# Side-chain changes in an antibody Fv modelled against NADH-quinone oxidoreductase

The target was an acidobacterial NADH-quinone oxidoreductase sequence, possibly a single domain of the protein. The site combined a helical surface, neighbouring loops and the N-terminus.

Target sequence: MTAVDRFPVEPRFELNYHLLSIPHRARLRLKVRVGGSDPVVDSLNAVWPAANWHEREIFDLFGVRFEGHPDLRRILMPEDWEGHPLRKDYPVEGFR

Starting Fv: VH: QVQLQQSGSELVRPGASVKLSCKASGYTFTDYYIHWVKQRPGQGLEWIGTIRPRYGFPYYDEKFKNKATLTVDTSSSTAFMQLSSLTSEDSAVYFCTRLSFDDYVGLSLDYWGQGTLVTVSA VL: QAVVTQESALTTSPGETVTLTCRSSTGAVTDRNYANWVQEKPDHFFTGLIGDTNNRIPGVPARFSGSLIGHKAALTITGAQTEDESVYFCALYHSPRFVFGGGTKLTVL

Folding the sequences together gives this model.
Amino acid sequence: MTAVDRFPVEPRFELNYHLLSIPHRARLRLKVRVGGSDPVVDSLNAVWPAANWHEREIFDLFGVRFEGHPDLRRILMPEDWEGHPLRKDYPVEGFR
Amino acid sequence: QVQLQQSGSELVRPGASVKLSCKASGYTFTDYYIHWVKQRPGQGLEWIGTIRPRYGFPYYDEKFKNKATLTVDTSSSTAFMQLSSLTSEDSAVYFCTRLSFDDYVGLSLDYWGQGTLVTVSA
Amino acid sequence: QAVVTQESALTTSPGETVTLTCRSSTGAVTDRNYANWVQEKPDHFFTGLIGDTNNRIPGVPARFSGSLIGHKAALTITGAQTEDESVYFCALYHSPRFVFGGGTKLTVL
């Protein structure tokens, strides 16, 4: 699971889900577009537990929220870090 | 077989720069963070910084932000650390290690490179 | 800055159970520190043992276990073997960095 910031294009965020069916020897890529003004989607944690950590990474670095995630908090940046460093409009020098 | 193969020993003069490499194999390089760690003789381990190859976004400990530069080449599955303005304090063994974070093992430094000895000598 | 403290040395015997501890200067060690244990064998040979407090890394012998005891992270070796004589580092996660302890030299006599 990965994310792209398409700023200034709307819908701003693109989430890429990479699914593998071993029994069927098949691969599926799902693309979900999310608006920039209130970037939120439903969490897949309840049906795809592997998504848990990837959703936390995307929340931390891009600021997309995942409703229903059991523990959606920063994991890769310092807890007191201001903003989301992989957003294209993030200041070059950061907020700190 | 997950493997992190580091470049060979370096003997360098003060003020020079050196670029260390860490070649990954046996897994999807872009799916895991690479962390760098310093060990001086008789001293413990110091965390230098991290990079996710997929995003190319490095983060450094404050002590190393003007010393180390982390980069990746995803086509060769290789992480790099450049050390600049070398002094005797930079003489150490430098390790790369892989950070796994998934539902099975959580946050784990699971595989380590063999280390690269850097000796800074006048 | 957090300081992570381990016993400098411990001695055990083959077949005994030994526990190494890992304390933080900033307070109690919790599951949010994702405690890691790493073994250093001679000639700078590092291997991961435990991640995320108590998750045994694949291929690590079952005698190694991780836990939280009191306000510390702990590595327990149940039935120590002579090959377990090594230096053991704990690392506590303070995102995005790991803070390493000074290492515990374990002697198995």
């Amino acid at each position: 699971m990965t994310a792209v910031d398409r700023f200034p294009v709307e819908p701003r965020f693109e989430l890429n889900y990479h699914l593998l069916s071993i029994p069927h020897r098949a691969r599926l890529r799902l693309k979900v577009r999310v608006g920039g003004s209130d970037p939120v989607v439903d969490s897949l944690n309840a049906v795809w537990p592997a998504a848990n950590w990837h959703e936390r990474e995307i929340f931390d670095l891009f600021g997309v929220r995942f409703e229903g995630h059991p523990d959606l908090r920063r994991i890769l940046m310092p807890e007191d870090w201001e903003g989301h460093p992989l957003r294209k409009d993030y200041p070059v020098e950061g907020f700190r | 077989q997950v493997q992190l193969q580091q470049s060979g020993s370096e003997l360098v003069r003060p003020g020079a720069s050196v670029k260390l490499s860490c070649k990954a194999s046996g897994y999807t390089f872009t799916d895991y963070y690479i962390h760098w760690v310093k060990q001086r003789p008789g001293q413990g381990l110091e965390w230098i910084g991290t990079i996710r190859p997929r995003y190319g976004f490095p983060y450094y400990d404050e002590k190393f932000k003007n010393k180390a530069t982390l980069t990746v080449d995803t086509s060769s599955s290789t992480a790099f650390m450049q050390l600049s303005s070398l002094t005797s304090e930079d003489s150490a063994v430098y390790f790369c290690t892989r950070l796994s974070f998934d539902d099975y093992v959580g946050l784990s430094l699971d595989y380590w490179g063999q280390g690269t000895l850097v000796t800074v000598s006048a | 800055q957090a300081v992570v403290t381990q016993e400098s040395a411990l001695t055990t015997s083959p077949g005994e159970t030994v526990t190494l501890t890992c304390r933080s200067s900033t307070g109690a060690v919790t599951d949010r520190n994702y405690a890691n244990w790493v073994q250093e064998k001679p000639d700078h040979f590092f291997t991961g043992l435990i991640g995320d407090t108590n998750n045994r890394i694949p291929g690590v012998p079952a005698r190694f276990s991780g836990s939280l005891i009191g306000h510390k992270a702990a590595l327990t070796i149940t039935g120590a073997q002579t090959e377990d004589e090594s230096v053991y580092f704990c690392a506590l996660y303070h995102s995005p960095r790991f803070v390493f302890g000074g290492g515990t030299k374990l002697t198995v006599l």

All structures and binding outcomes here are computed predictions, with no affinity measurements behind them. Numbering is sequential along each chain and follows no antibody scheme. Antibody residues are labelled heavy or light, and all others belong to the target.

In the starting model, heavy CDR-H2 lay against Met77, Pro85 and Leu86, while heavy Tyr33 and heavy Arg52 made polar contacts with Glu57. CDR-H3 covered Trp53 and Ile75, and the light chain met the loop from Arg73 to Pro78. Each variant was made from, and compared with, the running best, initially the starting Fv.

## Light Ser95Tyr

Light Ser95Tyr decreased predicted affinity sharply. The serine, in CDR-L3, had hydrogen-bonded to the backbone of Met77. The variant could not be placed reliably on the target, so its contacts are unknown, although a phenol ring may have been too bulky so near the target's main chain.

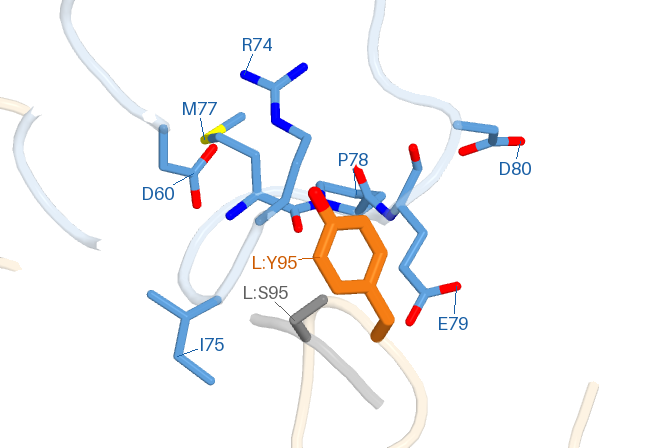
Light Ser95Tyr laid onto the earlier design's pose near Ile75, Met77 and Pro78, with the old side chain gray, the new one orange and target residues blue. In every panel, a dashed line is a polar contact in that particular model; the text follows the consensus of the predictions, so the two can differ.

## Heavy Phe57Tyr

Heavy Phe57Tyr left predicted binding essentially unchanged. Both rings rested against Met77, Pro85 and Leu86 from CDR-H2, and the added hydroxyl found no hydrogen-bond partner on the target. Phenylalanine stayed.

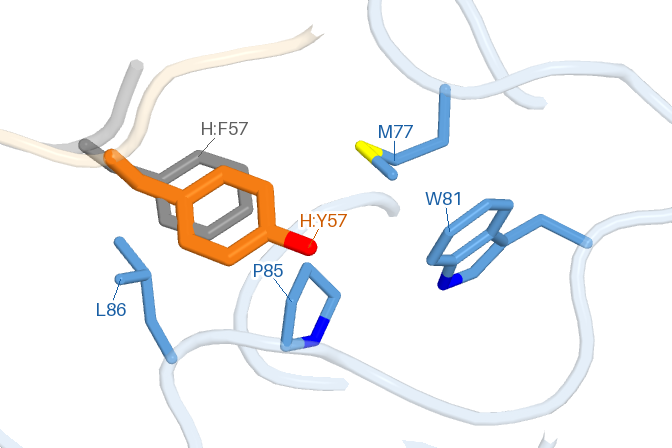
Heavy Phe57Tyr with Met77, Trp81, Pro85 and Leu86.

## Light Ser95Ala

Light Ser95Ala came out level in the prediction and was not kept. The hydrogen bond to Met77 gave way to a nonpolar contact with Leu76, and heavy Phe101 gained contact with Glu57. Beside the tyrosine result, this suggested that small size mattered more here than the hydroxyl.

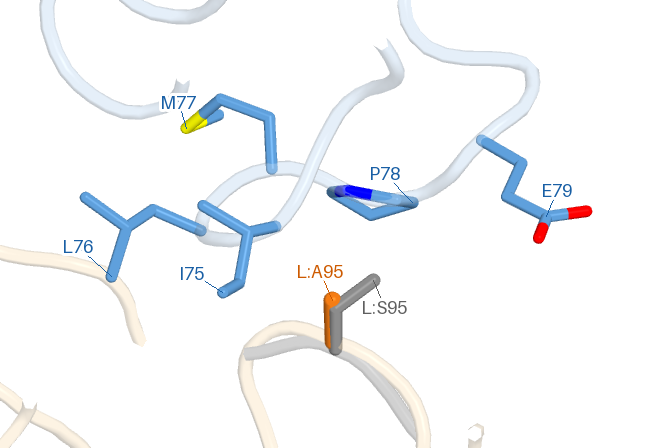
Light Ser95Ala beside the target loop from Ile75 to Glu79.

## Heavy Arg52Pro

With heavy Arg52Pro, predicted affinity hardly moved. Proline only grazed Glu57 and Leu76, and both the salt bridge to Glu57 and the hydrogen bond from heavy Tyr55 to the Ala3 backbone disappeared. The CDR-H2 salt bridge may have repaid little more than the cost of desolvating its charges. Arginine was retained.

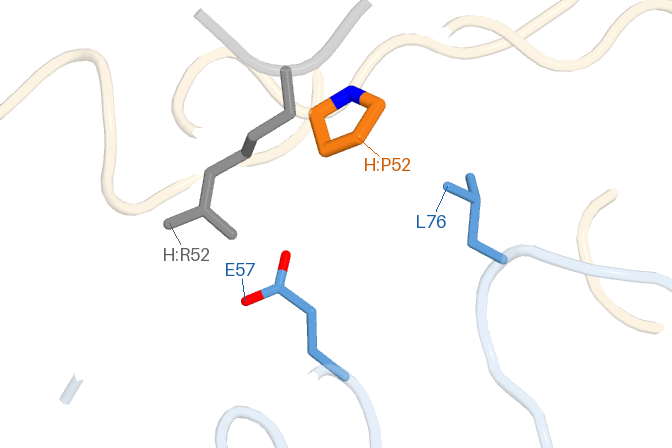
Heavy Arg52Pro with Glu57 and Leu76.

## Light Tyr93Leu

Light Tyr93Leu was predicted to bind about as well as the running best. The CDR-L3 tyrosine had lain against Ile75 and hydrogen-bonded to its backbone, whereas leucine scarcely reached it. Light Tyr34 also lost contact with Ile75, and light Ser95 its bond to Met77. These contacts were apparently dispensable, but the change offered no gain and was dropped.

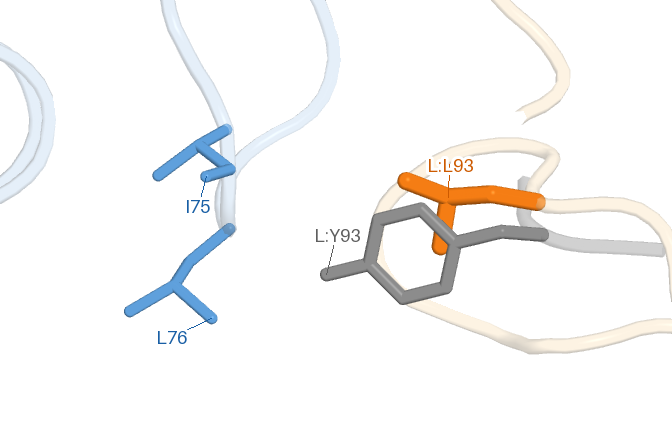
Light Tyr93Leu with Ile75 and Leu76.

## Heavy Tyr59Met

Heavy Tyr59Met increased predicted affinity and became the running best. In CDR-H2, tyrosine had contacted Met77, Pro78 and Trp81. Methionine kept Met77 and exchanged the others for Leu76, while heavy Phe101 gained contact with Glu57. A flexible, nonpolar side chain probably fitted the hydrophobic Leu76–Met77 stretch more closely than a rigid ring.

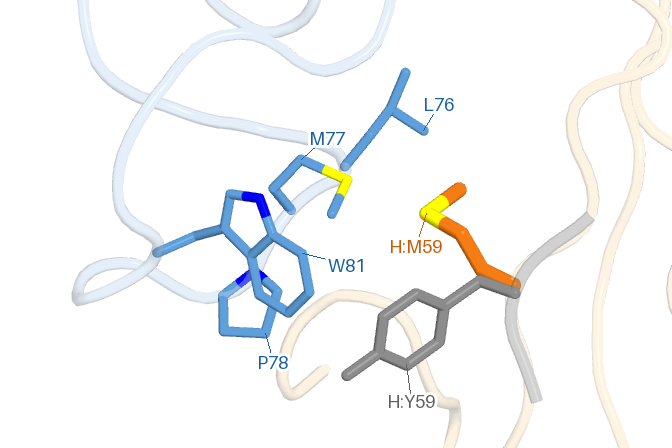
Heavy Tyr59Met with Leu76, Met77, Pro78 and Trp81.

## Heavy Arg54Leu/Tyr55Asp/Tyr104Trp and light Ser95Ile

This variant came out behind in the prediction and was discarded. Heavy Leu54 preserved the contact with Thr2, but heavy Asp55 kept only Leu86, losing Phe62 and the bond to Ala3. Heavy Trp104, in CDR-H3, gave up Pro49 without finding a stable partner. Light Ile95 spread along Ile75 to Pro78 but lacked the serine's hydrogen bond. Putting a carboxylate in place of a ring among hydrophobic residues was a plausible cost, though no change was isolated.

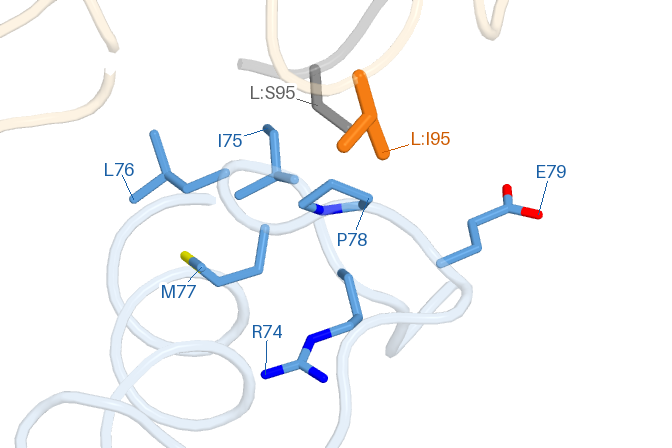
Light Ser95Ile beside the target loop from Arg74 to Glu79.

## Heavy Phe101Ile/Tyr104Phe and light Asp52Leu/Tyr93Trp

The prediction barely separated this variant from the running best, which stood. In CDR-H3, heavy Ile101 held Glu57 and Ile75 but lost Trp53, and heavy Phe104 left Pro49 for a faint contact with Ala50. Light Leu52, in CDR-L2, settled against Trp53, which the aspartate had only brushed. Light Trp93 kept the backbone bond to Ile75 and leaned on Leu76. Light Arg32 gained a salt bridge to Glu79, while light Tyr34 lost its bond to Arg56. Gains and losses may have cancelled.

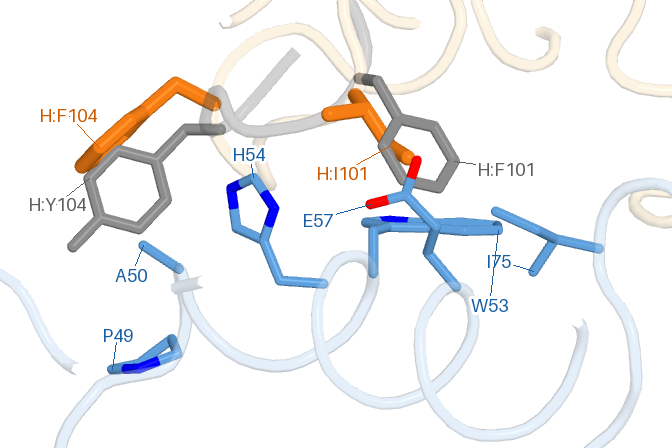
Heavy Phe101Ile/Tyr104Phe with Pro49, Ala50, Trp53, His54, Glu57 and Ile75.

## Light Tyr93Lys

Light Tyr93Lys made no clear difference to predicted affinity and was set aside. Lysine only skimmed Ile75 and Leu76, and the hydrogen bonds from light positions 93 and 95 were lost. Elsewhere, light Arg32 paired with Glu79 and the heavy Asp102 backbone bonded to Trp53. As with leucine, the tyrosine appeared replaceable.

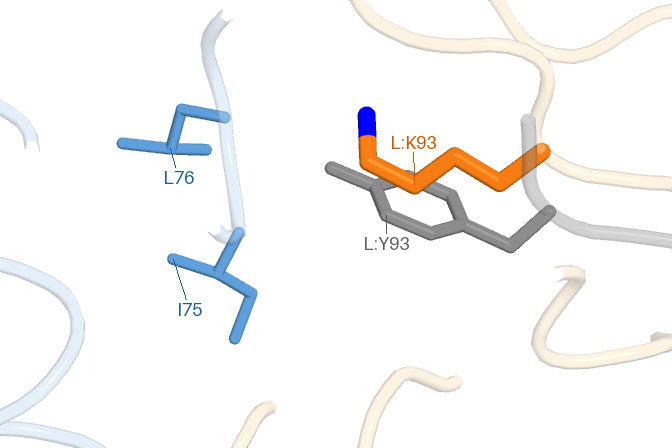
Light Tyr93Lys with Ile75 and Leu76.

## Heavy Tyr33Phe/Arg54Val/Val105Thr/Leu107Met

This combination was predicted to bind better, and all four changes were carried forward. Heavy Phe33, in CDR-H1, kept Leu76 but lost the tyrosine's contact and hydrogen bond with Glu57. Heavy Val54 largely withdrew from Thr2. In CDR-H3, heavy position 105 had no persistent target contact before or after, and heavy Met107 covered Trp53 and Ile75 as leucine had.

Nearby, heavy Tyr55 gained Thr2 and Leu61, and heavy Phe101 gained Leu76. Closer packing of these rings may have outweighed the lost polar contacts, which included the bond from light Tyr34 to Arg56. The benefit could not be assigned to any one change.

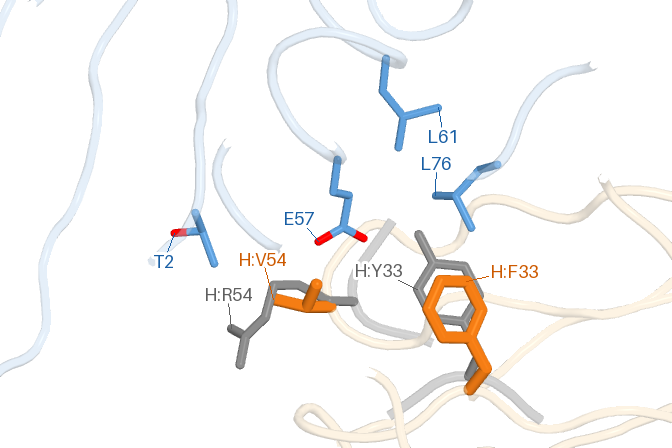
Heavy Tyr33Phe/Arg54Val with Thr2, Glu57, Leu61 and Leu76.

## Heavy Phe33Asn

Predicted affinity fell steeply with heavy Phe33Asn, and phenylalanine was kept. Asparagine made only glancing contact with Glu57 and Leu76, and heavy Phe101 came away from Glu57, Ile75 and Leu76. The ring at heavy position 33, whether tyrosine or phenylalanine, probably both covered Leu76 and supported CDR-H3, which a short amide could not do.

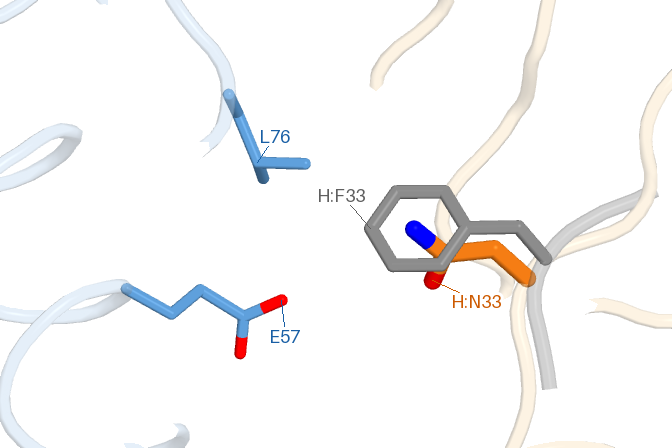
Heavy Phe33Asn with Glu57 and Leu76.

## Heavy Tyr55Phe/Gly106Asp and light Tyr93Trp/Ser95Asn

This variant came out far behind in the prediction and was not pursued. No dependable complex was obtained, so contacts could not explain the result. Heavy Tyr55Phe removed the hydroxyl from a residue that had bonded to Ala3, and heavy Gly106Asp put a charge close to Trp53. Both light changes enlarged side chains facing the Ile75–Pro78 loop. Light Tyr93Trp had earlier been tolerated alongside other changes, but the cause here remained unresolved.

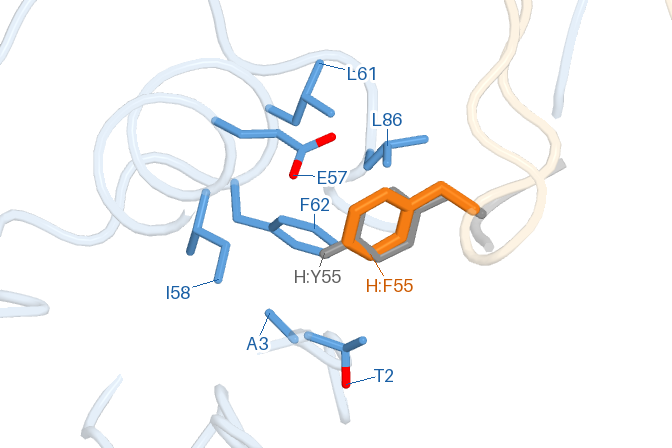
Heavy Tyr55Phe with Thr2, Ala3, Glu57, Leu61, Phe62 and Leu86.

## Heavy Gly56Asn

Heavy Gly56Asn was neutral in the prediction. Neither residue made lasting contact with the target from this CDR-H2 position, although neighbouring heavy Tyr55 gained contact with Glu57. Glycine remained.

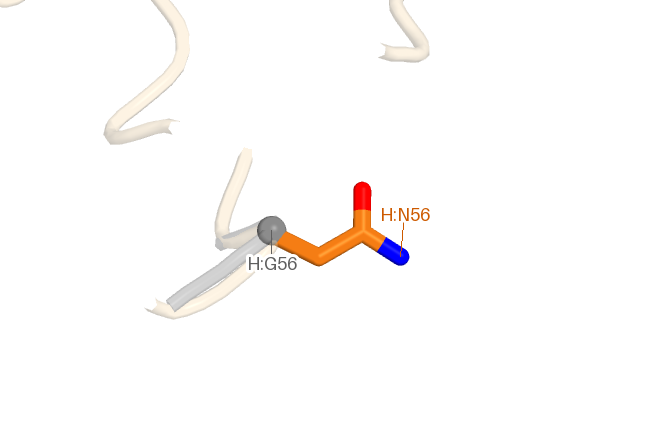
Heavy Gly56Asn, with no target residue near enough to be drawn.

## Heavy Phe57Tyr/Phe101Met and light Ser95Ala/Pro96Met

These changes decreased predicted affinity and were not adopted. Heavy Tyr57 kept Leu86 but lost Leu61, Met77 and Pro85. Heavy Met101 kept Trp53 but lost Glu57, Ile75 and Leu76, and heavy Met59 left Leu76 and Met77. Light Ala95 met Pro78, while light Met96 shifted from Pro78 to Met77. New light-chain bonds to Arg74, Ile75 and Glu79 apparently did not compensate.

Heavy Phe57Tyr and light Ser95Ala had each been neutral in the starting Fv. That cast suspicion on the methionines or on the combination, without proving either.

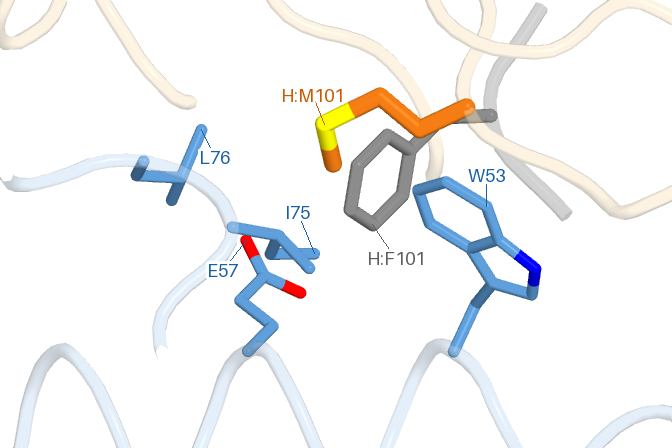
Heavy Phe101Met with Trp53, Glu57, Ile75 and Leu76.

## Heavy Phe101Asn

Heavy Phe101Asn was predicted to bind worse and was not kept. Phenylalanine had spanned Trp53, Glu57, Ile75 and Leu76, whereas asparagine reached only Trp53. Heavy Met59 also lost Met77, and heavy Asp103 moved from Asn52 and Trp53 to Ala50. Reaching Glu57 and Ile75 may have been what mattered, since isoleucine did so in a neutral variant and methionine did not in one that fell behind.

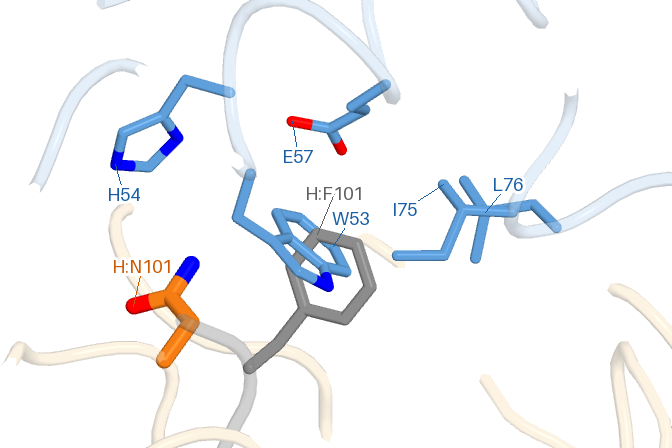
Heavy Phe101Asn with Trp53, His54, Glu57, Ile75 and Leu76.

## The resulting design

The best design overall carried heavy Tyr33Phe/Arg54Val/Tyr59Met/Val105Thr/Leu107Met and the original light chain. It was predicted to bind far better than the starting Fv, with moderate confidence in the modelled interface.

Final Fv: VH: QVQLQQSGSELVRPGASVKLSCKASGYTFTDYFIHWVKQRPGQGLEWIGTIRPVYGFPMYDEKFKNKATLTVDTSSSTAFMQLSSLTSEDSAVYFCTRLSFDDYTGMSLDYWGQGTLVTVSA VL: QAVVTQESALTTSPGETVTLTCRSSTGAVTDRNYANWVQEKPDHFFTGLIGDTNNRIPGVPARFSGSLIGHKAALTITGAQTEDESVYFCALYHSPRFVFGGGTKLTVL

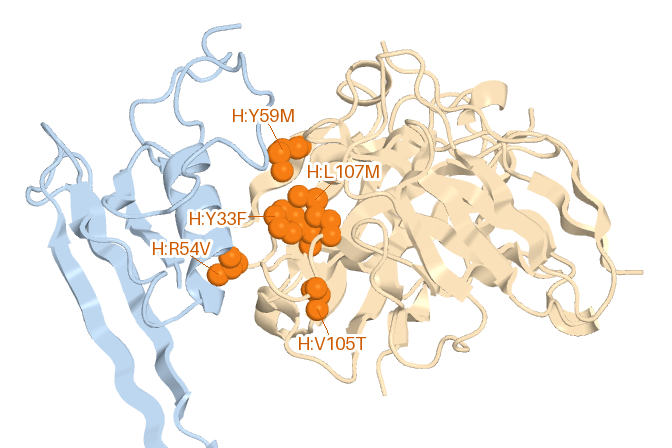
The whole final complex, with the target pale blue, the Fv pale orange and side chains that differ from the start as orange spheres.

## What the predictions favor at this site

The predictions favored nonpolar heavy-chain coverage of Trp53 and the Ile75–Met77 loop. This meant an aromatic ring at heavy 33 against Leu76, methionine at heavy 59 against Leu76 and Met77, and a hydrophobic residue such as phenylalanine at heavy 101, reaching Glu57 and Ile75. Methionine or leucine at heavy 107 completed the cover of Trp53 and Ile75. Rings at heavy 55 and 57 occupied the adjoining Leu61, Phe62 and Leu86 patch. Tyrosine at heavy 55 also bonded to Ala3 and seems worth keeping, although it was never changed alone.

The salt bridge to Glu57 and the hydrogen bond from light 93 could each be lost at little predicted cost, and extra light-chain polar contacts did not accompany any gain. The predictions favored keeping light 95 small, as serine or alanine. They argued against a bulky ring there, and against short polar side chains such as asparagine at heavy 33 or 101.